Side-chain swaps in an antibody against a UPF0033 domain

A proline, set in a helix just after a loop cysteine, is the most distinctive residue of the site studied here. The site belongs to a UPF0033 domain-containing protein from Alphaproteobacteria, and the binder is an antibody Fv. None of these binders has been made or assayed, and every structure and outcome is computed.

The target sequence, possibly one domain of the protein, is: MLGYPSKLDAEQLDLDLKGLKCPITILQTKKVLREMNVGELVKVQATDPATVRDFKLLCKTGGHKLLSSSDLDGVFTFVIKKGE

The starting heavy and light chains are: VH: EVQLQESGPSLVKPSQTLSLTCSVTGDSITKDYWSWIRKFPGNKLEYMGYINNAGSPEYHPSLKSRISITRDTSKNQYYLQLNSVTTEDTATYYCASIDGDVWGAGTTVTVSS VL: DIVLTQSPATLSVTPGDSVSLSCRASQSIDDDLHWYQQKSHESPRLLIKYASTLESGIPSRFSGSGSGTDFTLSINSVETEDFGMYFCQQVKLWPLTFGGGTKLEIK

Predicted complex (target, then binder):
């Protein structure tokens, strides 16, 4: 599963967390989300398996939308829409 | 509003296990990462470790052989165990959210014969 | 581990003075640095996230600047309630580490 071109044509930030482990992965994602405007997108790439559960919970508790989540050869890709 | 409160003994003998509880109110502990941080005499702070939103801990490498961080989601509490303490473990112990925006009041633990 | 060196260790000032507190990292941490205040008999209070972002409820006389290895916390017109310890914390790499602190005290 490669990218999400139909979902990613809007304004999008990129966040590369490959090689990083928790808690750094979640802290960096929270940092970017706090600086974003509502409705903006960020594509996050990570290699720590903990990010799959972490980013689902981060979006749920923070009111963000996790638009997609994929795994390609150990690289997890997430697209998150900033919520309120 | 989220609040944190440490509890446990104020005096522990050398070679024993230090056990502390952090009680969390105002939100579920499953929604965030939760930390233990200590401040030594002389104002040195050490980030001891955390427990993530799934209940998995991570520890400072210098403590990894003798530290345990666990939780009980039904009580909304998380715990610190520090084995084989020495007088060098005398400190004020804090529980805190991973972001550092919420801290407990701290509890002072003295390790002495 | 990333070492954070705070200077000066103690800063004696009169209310109304403007001051700057330094935090230097042993390697680049981008802007991944937080500042805390700790008054006597209190827990730490987060002032600034990510070098320069003022936390909600923190007075505007506090500000932060810097990136890479050199960071500054500034207090414009110190008030009596500002005396206490100030710590920096890096959040770039595990283990997360703190600076040794600066004591801000009344002259």
């Amino acid at each position: 599963m490669l990218g999400y071109p139909s979902k990613l044509d809007a304004e999008q930030l990129d966040l590369d967390l490959k090689g990083l482990k928790c808690p750094i992965t979640i802290l960096q994602t929270k940092k970017v989300l706090r600086e974003m405007n509502v409705g903006e997108l960020v594509k996050v790439q990570a290699t720590d398996p903990a990010t799959v559960r972490d980013f689902k919970l981060l979006c749920k508790t923070g009111g963000h939308k996790l638009l997609s989540s994929s795994d390609l050869d150990g690289v997890f890709t997430f697209v998150i829409k900033k919520g309120e | 509003e989220v609040q944190l409160q440490e509890s446990g003994p104020s005096l522990v003998k050398p070679s024993q296990t230090l056990s502390l509880t952090c009680s969390v109110t105002g939100d579920s502990i499953t929604k965030d990462y939760w930390s233990w941080i200590r401040k030594f005499p002389g104002n040195k702070l050490e980030y001891m470790g955390y427990i993530n939103n799934a209940g998995s801990p991570e520890y400072h490498p210098s403590l990894k052989s003798r530290i345990s961080i666990t939780r009980d989601t039904s009580k909304n509490q998380y715990y610190l165990q520090l084995n084989s303490v020495t007088t060098e473990d005398t400190a004020t112990y804090y529980c805190a959210s991973i972001d550092g925006d919420v801290w407990g009041a701290g509890t002072t633990v003295t390790v002495s014969s | 581990d990333i070492v954070l060196t705070q200077s000066p260790a103690t800063l004696s000032v009169t209310p109304g003075d403007s001051v700057s507190l330094s935090c230097r990292a042993s390697q680049s941490i981008d802007d991944d640095l937080h500042w805390y205040q700790q008054k006597s008999h209190e827990s730490p209070r987060l002032l600034i996230k990510y070098a320069s972002t003022l936390e909600s409820g923190i007075p505007s006389r506090f500000s932060g600047s810097g990136s890479g290895t050199d960071f500054t916390l500034s207090i414009n017109s110190v008030e009596t309630e500002d005396f206490g310890m100030y710590f920096c914390q890096q959040v770039k790499l595990w283990p997360l580490t703190f600076g040794g602190g600066t004591k801000l005290e009344i002259k």

Numbering runs sequentially along each chain and follows no antibody convention. Residues marked heavy or light are the binder's, and all others are the target's. Each candidate is built on and compared with the parent, the best design up to that point.

The first candidate swaps heavy Asp99 to Glu in CDR-H3, where the aspartate forms a salt bridge with Lys30. The resulting complex is likely no tighter or looser than the parent's, and the parent stays. Glutamate rests against Lys30 without the bridge, and light Glu55 loses its own bridge to Arg34. Retaining a negative charge near the lysine may be enough.

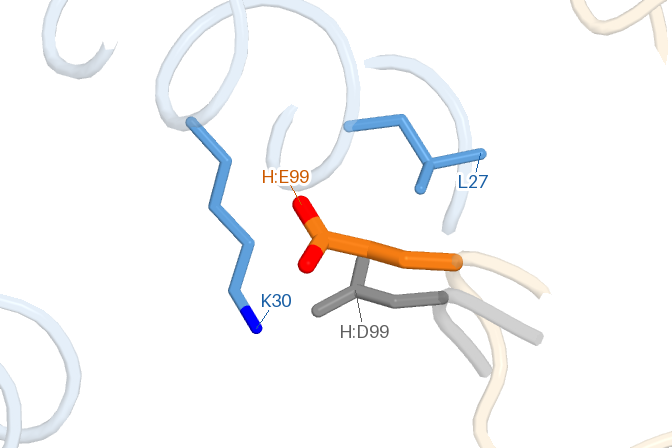
Heavy Asp99 to Glu beside Leu27 and Lys30, with the old side chain gray, the new one orange and target residues blue. Dashes in these pictures mark polar contacts in a single prediction; the text goes by what most predictions agree on, which may be fewer bonds.

The same partner of Lys30 is next changed from heavy Asp99 to Gly. The swap appears highly detrimental to predicted binding and is dropped. No reliable bound structure emerges. Since glutamate is tolerated, the loss of charge is a plausible cause, although glycine may also loosen the loop.

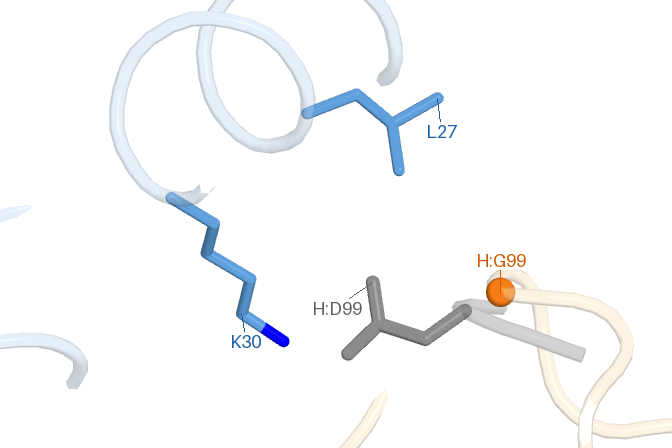
Heavy Asp99 to Gly, with Leu27 and Lys30.

Another candidate combines heavy Tyr50 to Gly with heavy Ile98 to Arg. The CDR-H2 tyrosine covers Cys22 and Pro23 and hydrogen-bonds to the Cys22 backbone, while the CDR-H3 isoleucine meets Pro23 and Leu27. With both introduced, the predicted verdict is severe impairment, and neither is kept. The complex cannot be modelled with confidence. Removing a ring and placing a charge against nonpolar residues could each be responsible.

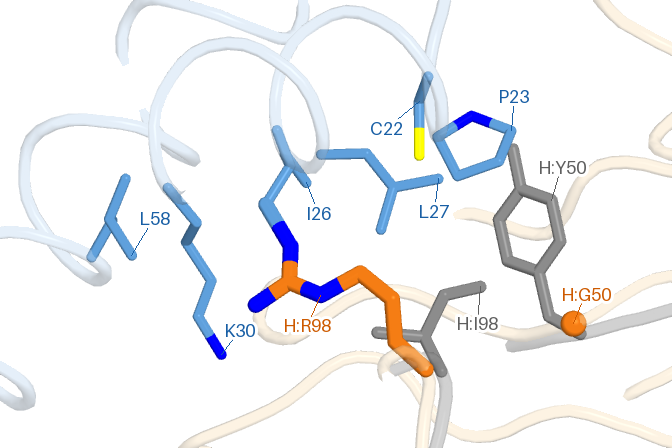
Heavy Tyr50 to Gly and heavy Ile98 to Arg, near Cys22, Pro23 and Leu27.

In CDR-H2, the swap of heavy Asn53 to Tyr replaces a residue that touches only Leu57. This complex is predicted to be tighter, and the candidate becomes the parent. Tyrosine reaches Ile26, Asp54, Leu57 and Leu58, so its broad ring probably buries a largely hydrophobic patch that asparagine leaves open.

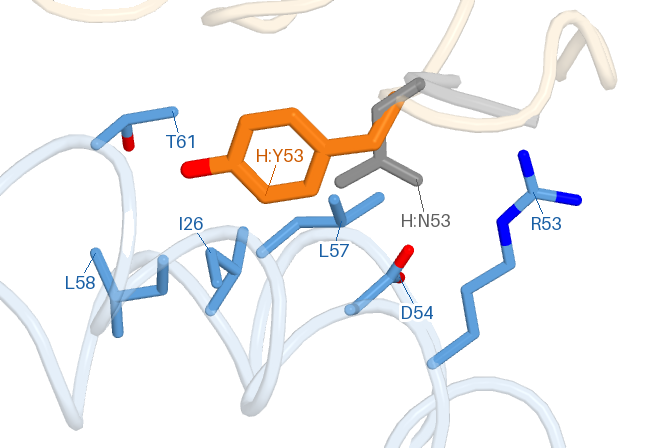
Heavy Asn53 to Tyr among Ile26, Asp54, Leu57 and Leu58.

Light Asp32 to Glu is then paired with light Leu93 to Ile. The CDR-L1 aspartate hydrogen-bonds to Gln28 and bridges to Lys31, whereas the CDR-L3 leucine only grazes Ile24. The pair appears strongly detrimental to modelled binding and is discarded. Both new residues keep the old contacts, which leaves the decline unexplained.

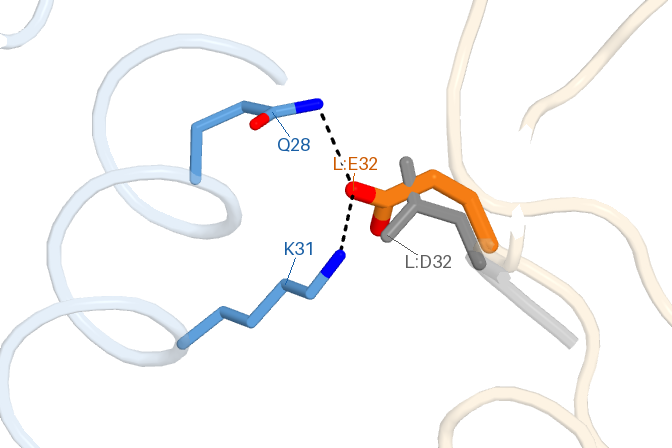
Light Asp32 to Glu, with Gln28 and Lys31.

The next candidate lengthens both acids that bridge to Lys30, through heavy Asp32 to Glu in CDR-H1 and heavy Asp99 to Glu. The computed verdict is improvement, and both swaps pass into the parent. Heavy Glu32 keeps its bridge, while heavy Glu99 lies along Lys30 and pairs with Arg34, which light Glu55 releases. Longer acids may span these basic residues more comfortably. Heavy Glu99 alone was neutral in an earlier parent, so the gain may depend on heavy Glu32 or on the combination.

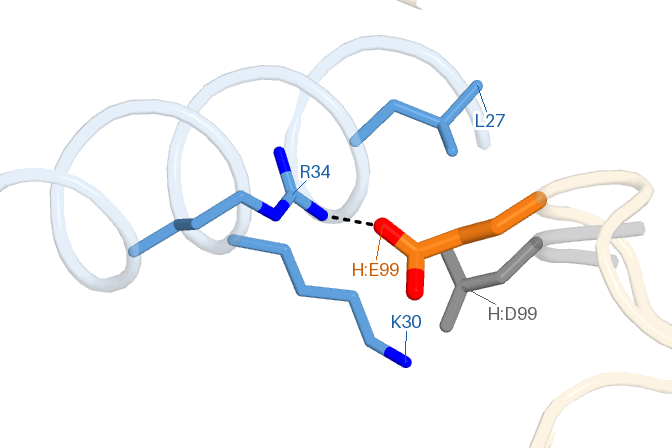
Heavy Asp99 to Glu, with Leu27, Lys30 and Arg34.

Heavy Ala54 to Val, at a CDR-H2 contact with Arg53, comes together with light Leu93 to Val, at the glancing contact with Ile24. The complex is likely tighter than the parent's, and both are carried forward. Each valine keeps its predecessor's partner, and the bridge from light Glu55 to Arg34 returns. Heavy Val54 may cover more of the arginine's aliphatic stem, but neither swap can be credited separately.

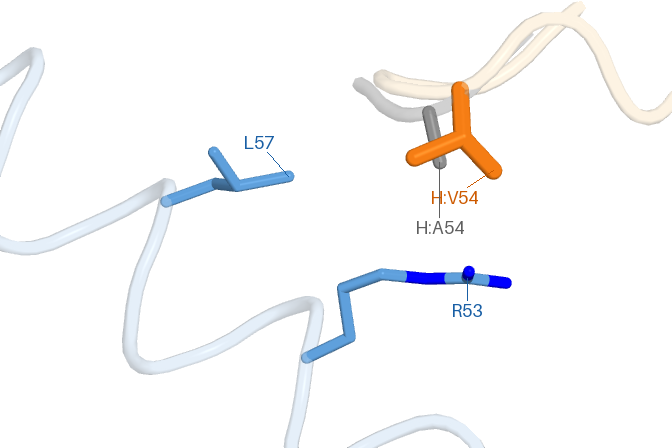
Heavy Ala54 to Val, with Arg53 and Leu57.

In CDR-L2, light Tyr50 to Arg replaces a ring lying against Lys31. The swap appears very harmful to predicted binding, so tyrosine stays. Arginine still touches Lys31 and adds a hydrogen bond to the Leu27 backbone. That bond probably cannot offset losing the ring and bringing positive charge close to Lys31 and Arg34.

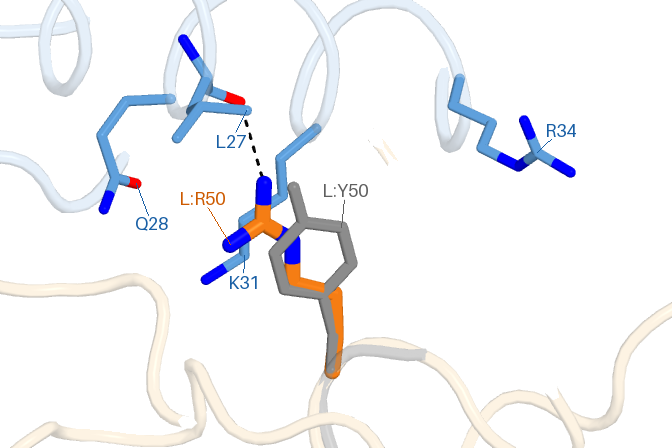
Light Tyr50 to Arg, with Leu27, Gln28, Lys31 and Arg34.

Heavy Tyr33 to Phe alters a CDR-H1 residue that contacts Cys22, Pro23 and Ile26 and hydrogen-bonds to Asp54. If it is introduced, the expected verdict is improvement, and this candidate becomes the parent. Phenylalanine keeps the nonpolar contacts and gives up the hydrogen bond. The hydroxyl may cost more to withdraw from water than its bond repays.

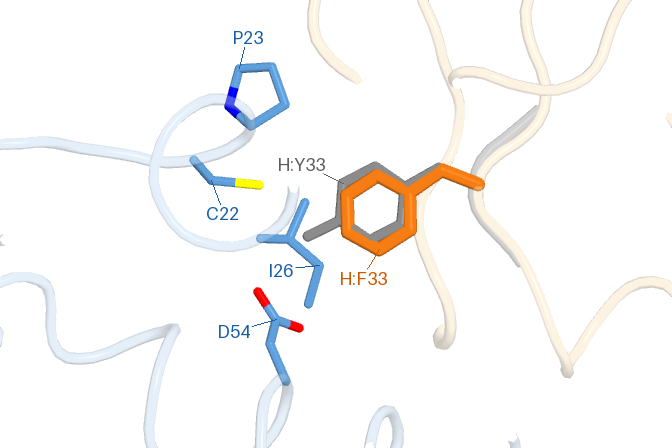
Heavy Tyr33 to Phe, with Cys22, Pro23, Ile26 and Asp54.

Pro23 also touches a CDR-L3 tryptophan, changed next by light Trp94 to Met. The complex is likely about as tight as before, and the parent is retained. Methionine meets both Pro23 and Ile24, suggesting that a flexible nonpolar chain can stand in for this ring.

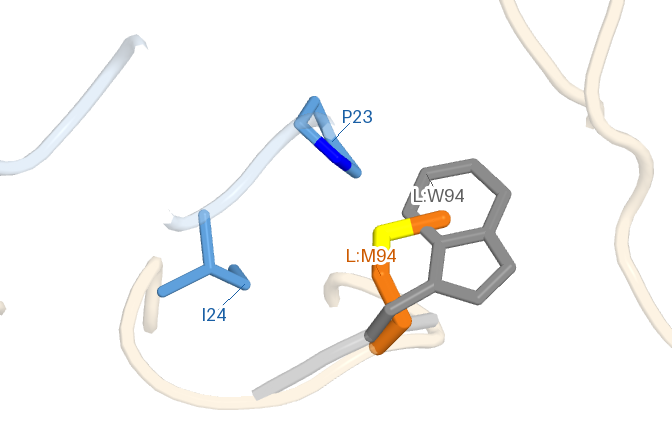
Light Trp94 to Met beside Pro23 and Ile24.

A further candidate joins light Lys49 to Gly with light Lys92 to Arg. The former lysine, in the framework, rests against Arg34 despite their like charges, and the latter, in CDR-L3, brushes Leu2 and Ile24. The pair appears inconsequential for predicted binding and is not adopted. Glycine makes no lasting contact, while arginine hydrogen-bonds to the Leu2 backbone. Lost packing may cancel the relief from repulsion, and the new bond may be too exposed to matter.

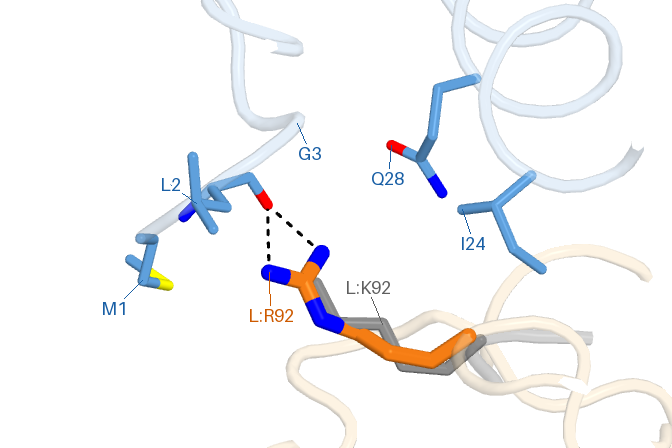
Light Lys92 to Arg near Leu2, Ile24 and Gln28.

Light Asp30 to Asn, at a CDR-L1 contact with Tyr4, is combined with light Val93 to Ser, at the faint contact with Ile24. The predicted verdict is essentially no change, and the parent stands. Asparagine lets go of Tyr4 and serine still skims Ile24, so both contacts seem peripheral.

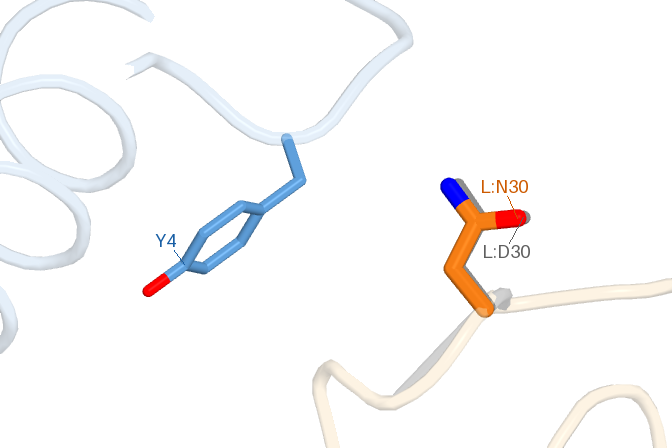
Light Asp30 to Asn, with Tyr4.

Within CDR-L3, light Val91 to Phe accompanies light Val93 to Met. Both valines lightly touch Ile24, and light Val91 also brushes Leu27 and Gln28. The complex is likely much the same in strength, and neither swap is kept. Phenylalanine settles against Leu27 and Lys31, while methionine only grazes Ile24. Light Lys49 leaves Arg34, light Tyr50 meets Glu35, and light Asp31 approaches that same like-charged glutamate. Gains and losses plausibly balance.

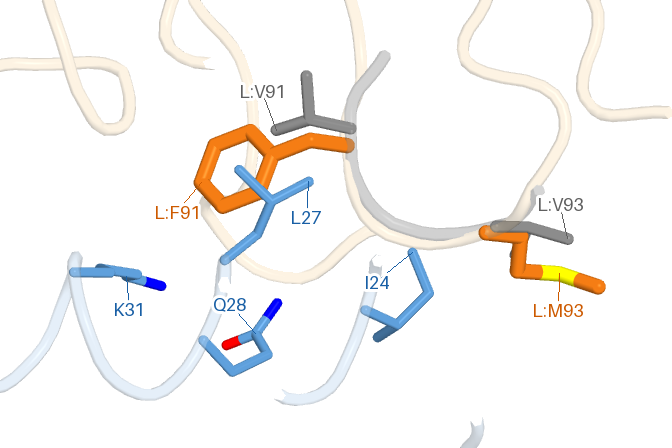
Light Val91 to Phe and light Val93 to Met, with Ile24, Leu27, Gln28 and Lys31.

Heavy Tyr53 to Val is tried with heavy Ile98 to Leu. The tyrosine spans Ile26, Asp54, Leu57 and Leu58, and the isoleucine contacts Pro23 and Leu27. Together the swaps appear highly detrimental to computed binding and are rejected. Leucine keeps both partners and light Tyr50 gains a hydrogen bond to the Leu27 backbone, but valine reaches only Leu57. The uncovered patch is the likelier cause, though leucine's shape may contribute.

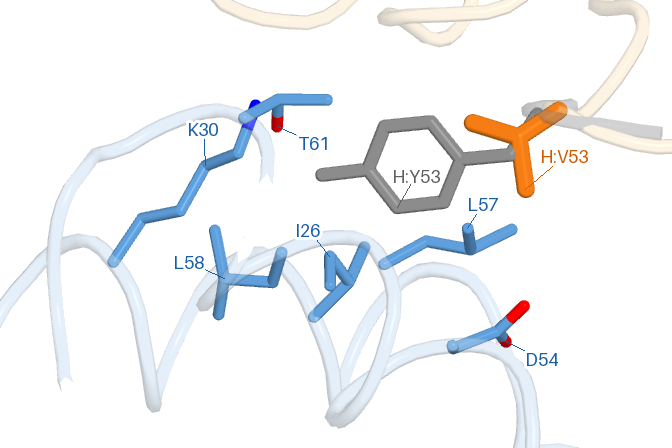
Heavy Tyr53 to Val, with Ile26, Asp54, Leu57 and Leu58.

Heavy Tyr53 to Met alters the same broad contact, this time alongside heavy Val54 to Ala at Arg53. The expected verdict is marked impairment, and the parent is unchanged. Methionine holds Leu57 and Leu58 but misses Ile26 and Asp54, alanine still meets Arg53, and light Lys49 no longer leans on Arg34. Both replacements are smaller, so reduced burial at either position could explain the result.

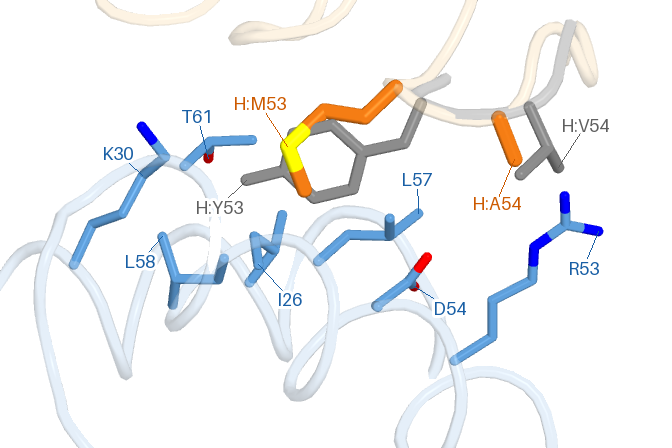
Heavy Tyr53 to Met and heavy Val54 to Ala, with Ile26, Arg53, Asp54, Leu57 and Leu58.

Another candidate takes heavy Phe33 to Met and light Trp94 to Ile. Both rings touch Pro23, and the phenylalanine also meets Cys22 and Ile26. The complex is likely far looser than the parent's, and the pair is dropped. Methionine keeps the same partners, and isoleucine touches Lys21, Pro23 and Ile24. Hydrogen bonds also form from the heavy Lys31 backbone to Thr61, from heavy Tyr50 to the Cys22 backbone and from light Tyr50 to the Leu27 backbone. These contacts do not explain the loss, though the proline may need a flat ring against it.

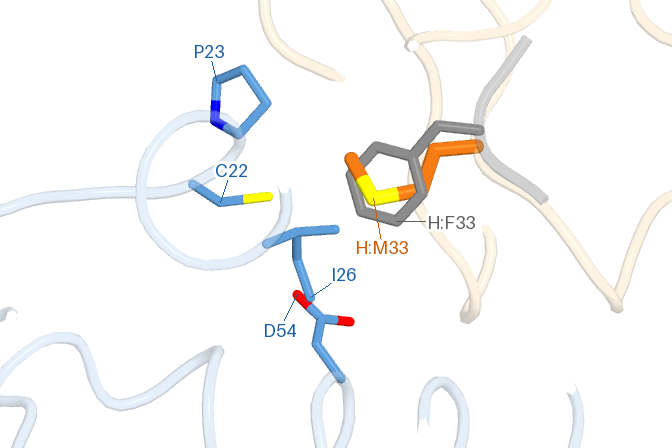
Heavy Phe33 to Met, with Cys22, Pro23, Ile26 and Asp54.

Heavy Phe33 to Asp, at that contact with Cys22, Pro23 and Ile26, is coupled with heavy Val54 to Pro, beside Arg53. The swaps appear severely detrimental to predicted binding and are set aside. No dependable binding arrangement is found. Aspartate would place a charge on nonpolar surface near Asp54, and proline could distort CDR-H2.

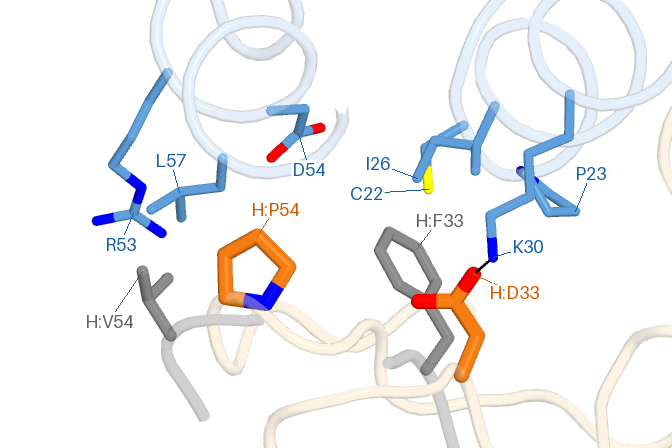
Heavy Phe33 to Asp and heavy Val54 to Pro, with Cys22, Pro23, Ile26, Arg53 and Asp54.

Heavy Tyr53 to Pro and light Tyr50 to Asn replace the ring over Ile26, Asp54, Leu57 and Leu58 and the ring against Lys31. The predicted verdict is a large impairment, and the parent stays. Proline scarcely reaches Leu57, which heavy Val54 now contacts. Asparagine keeps Lys31 and hydrogen-bonds to Arg34, but these contacts probably cannot replace the lost aromatic surface.

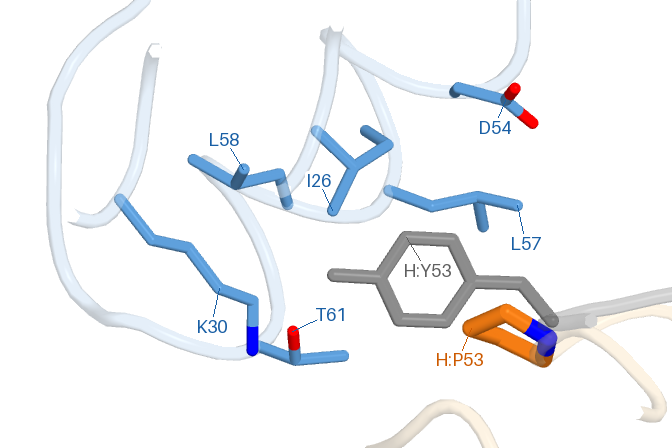
Heavy Tyr53 to Pro, with Ile26, Asp54, Leu57 and Leu58.

The best design overall is therefore the parent established by heavy Tyr33 to Phe. It also carries heavy Asp32 to Glu, heavy Asn53 to Tyr, heavy Ala54 to Val, heavy Asp99 to Glu and light Leu93 to Val. It is predicted to bind far better than the start, with a confidently modelled interface in which heavy Glu99 bridges to both Lys30 and Arg34.

Its sequences are: VH: EVQLQESGPSLVKPSQTLSLTCSVTGDSITKEFWSWIRKFPGNKLEYMGYINYVGSPEYHPSLKSRISITRDTSKNQYYLQLNSVTTEDTATYYCASIEGDVWGAGTTVTVSS VL: DIVLTQSPATLSVTPGDSVSLSCRASQSIDDDLHWYQQKSHESPRLLIKYASTLESGIPSRFSGSGSGTDFTLSINSVETEDFGMYFCQQVKVWPLTFGGGTKLEIK

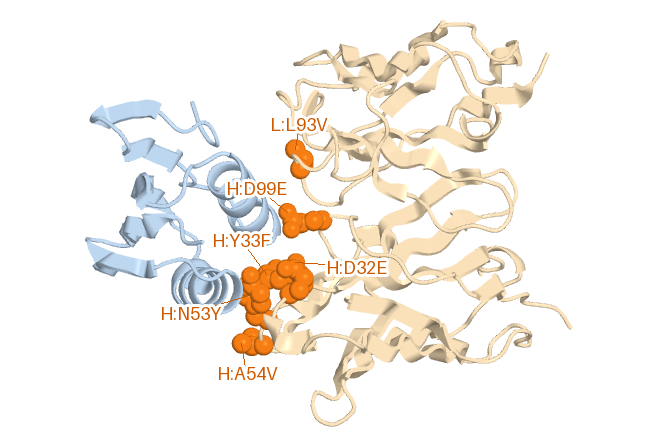
The whole final complex, with the target pale blue, the binder pale orange and side chains that differ from the start as orange spheres.

Against this target, the predictions favor aromatic cover over the nonpolar surface. The clearest cases are phenylalanine at heavy 33, against Cys22, Pro23 and Ile26, and tyrosine at heavy 53, extending to Leu57 and Leu58. Heavy Tyr50 and heavy Ile98 complete the packing around Pro23 and heavy Val54 meets Arg53, although these were only varied in combination. The basic stretch of Lys30, Lys31 and Arg34 is best met by glutamates at heavy 32 and 99, aspartates at light 31 and 32, and tyrosine at light 50. Light 30, 49 and 91 to 94 seem more permissive, with no predicted gain from added contacts there.

The predictions disfavor stripping the acid from heavy 99, placing arginine at light 50, and candidates that shrink the heavy-chain rings or put charge on the nonpolar surface. Lengthening light Asp32 also warrants caution. Throughout, fit and charge appear to matter more than an extra hydrogen bond.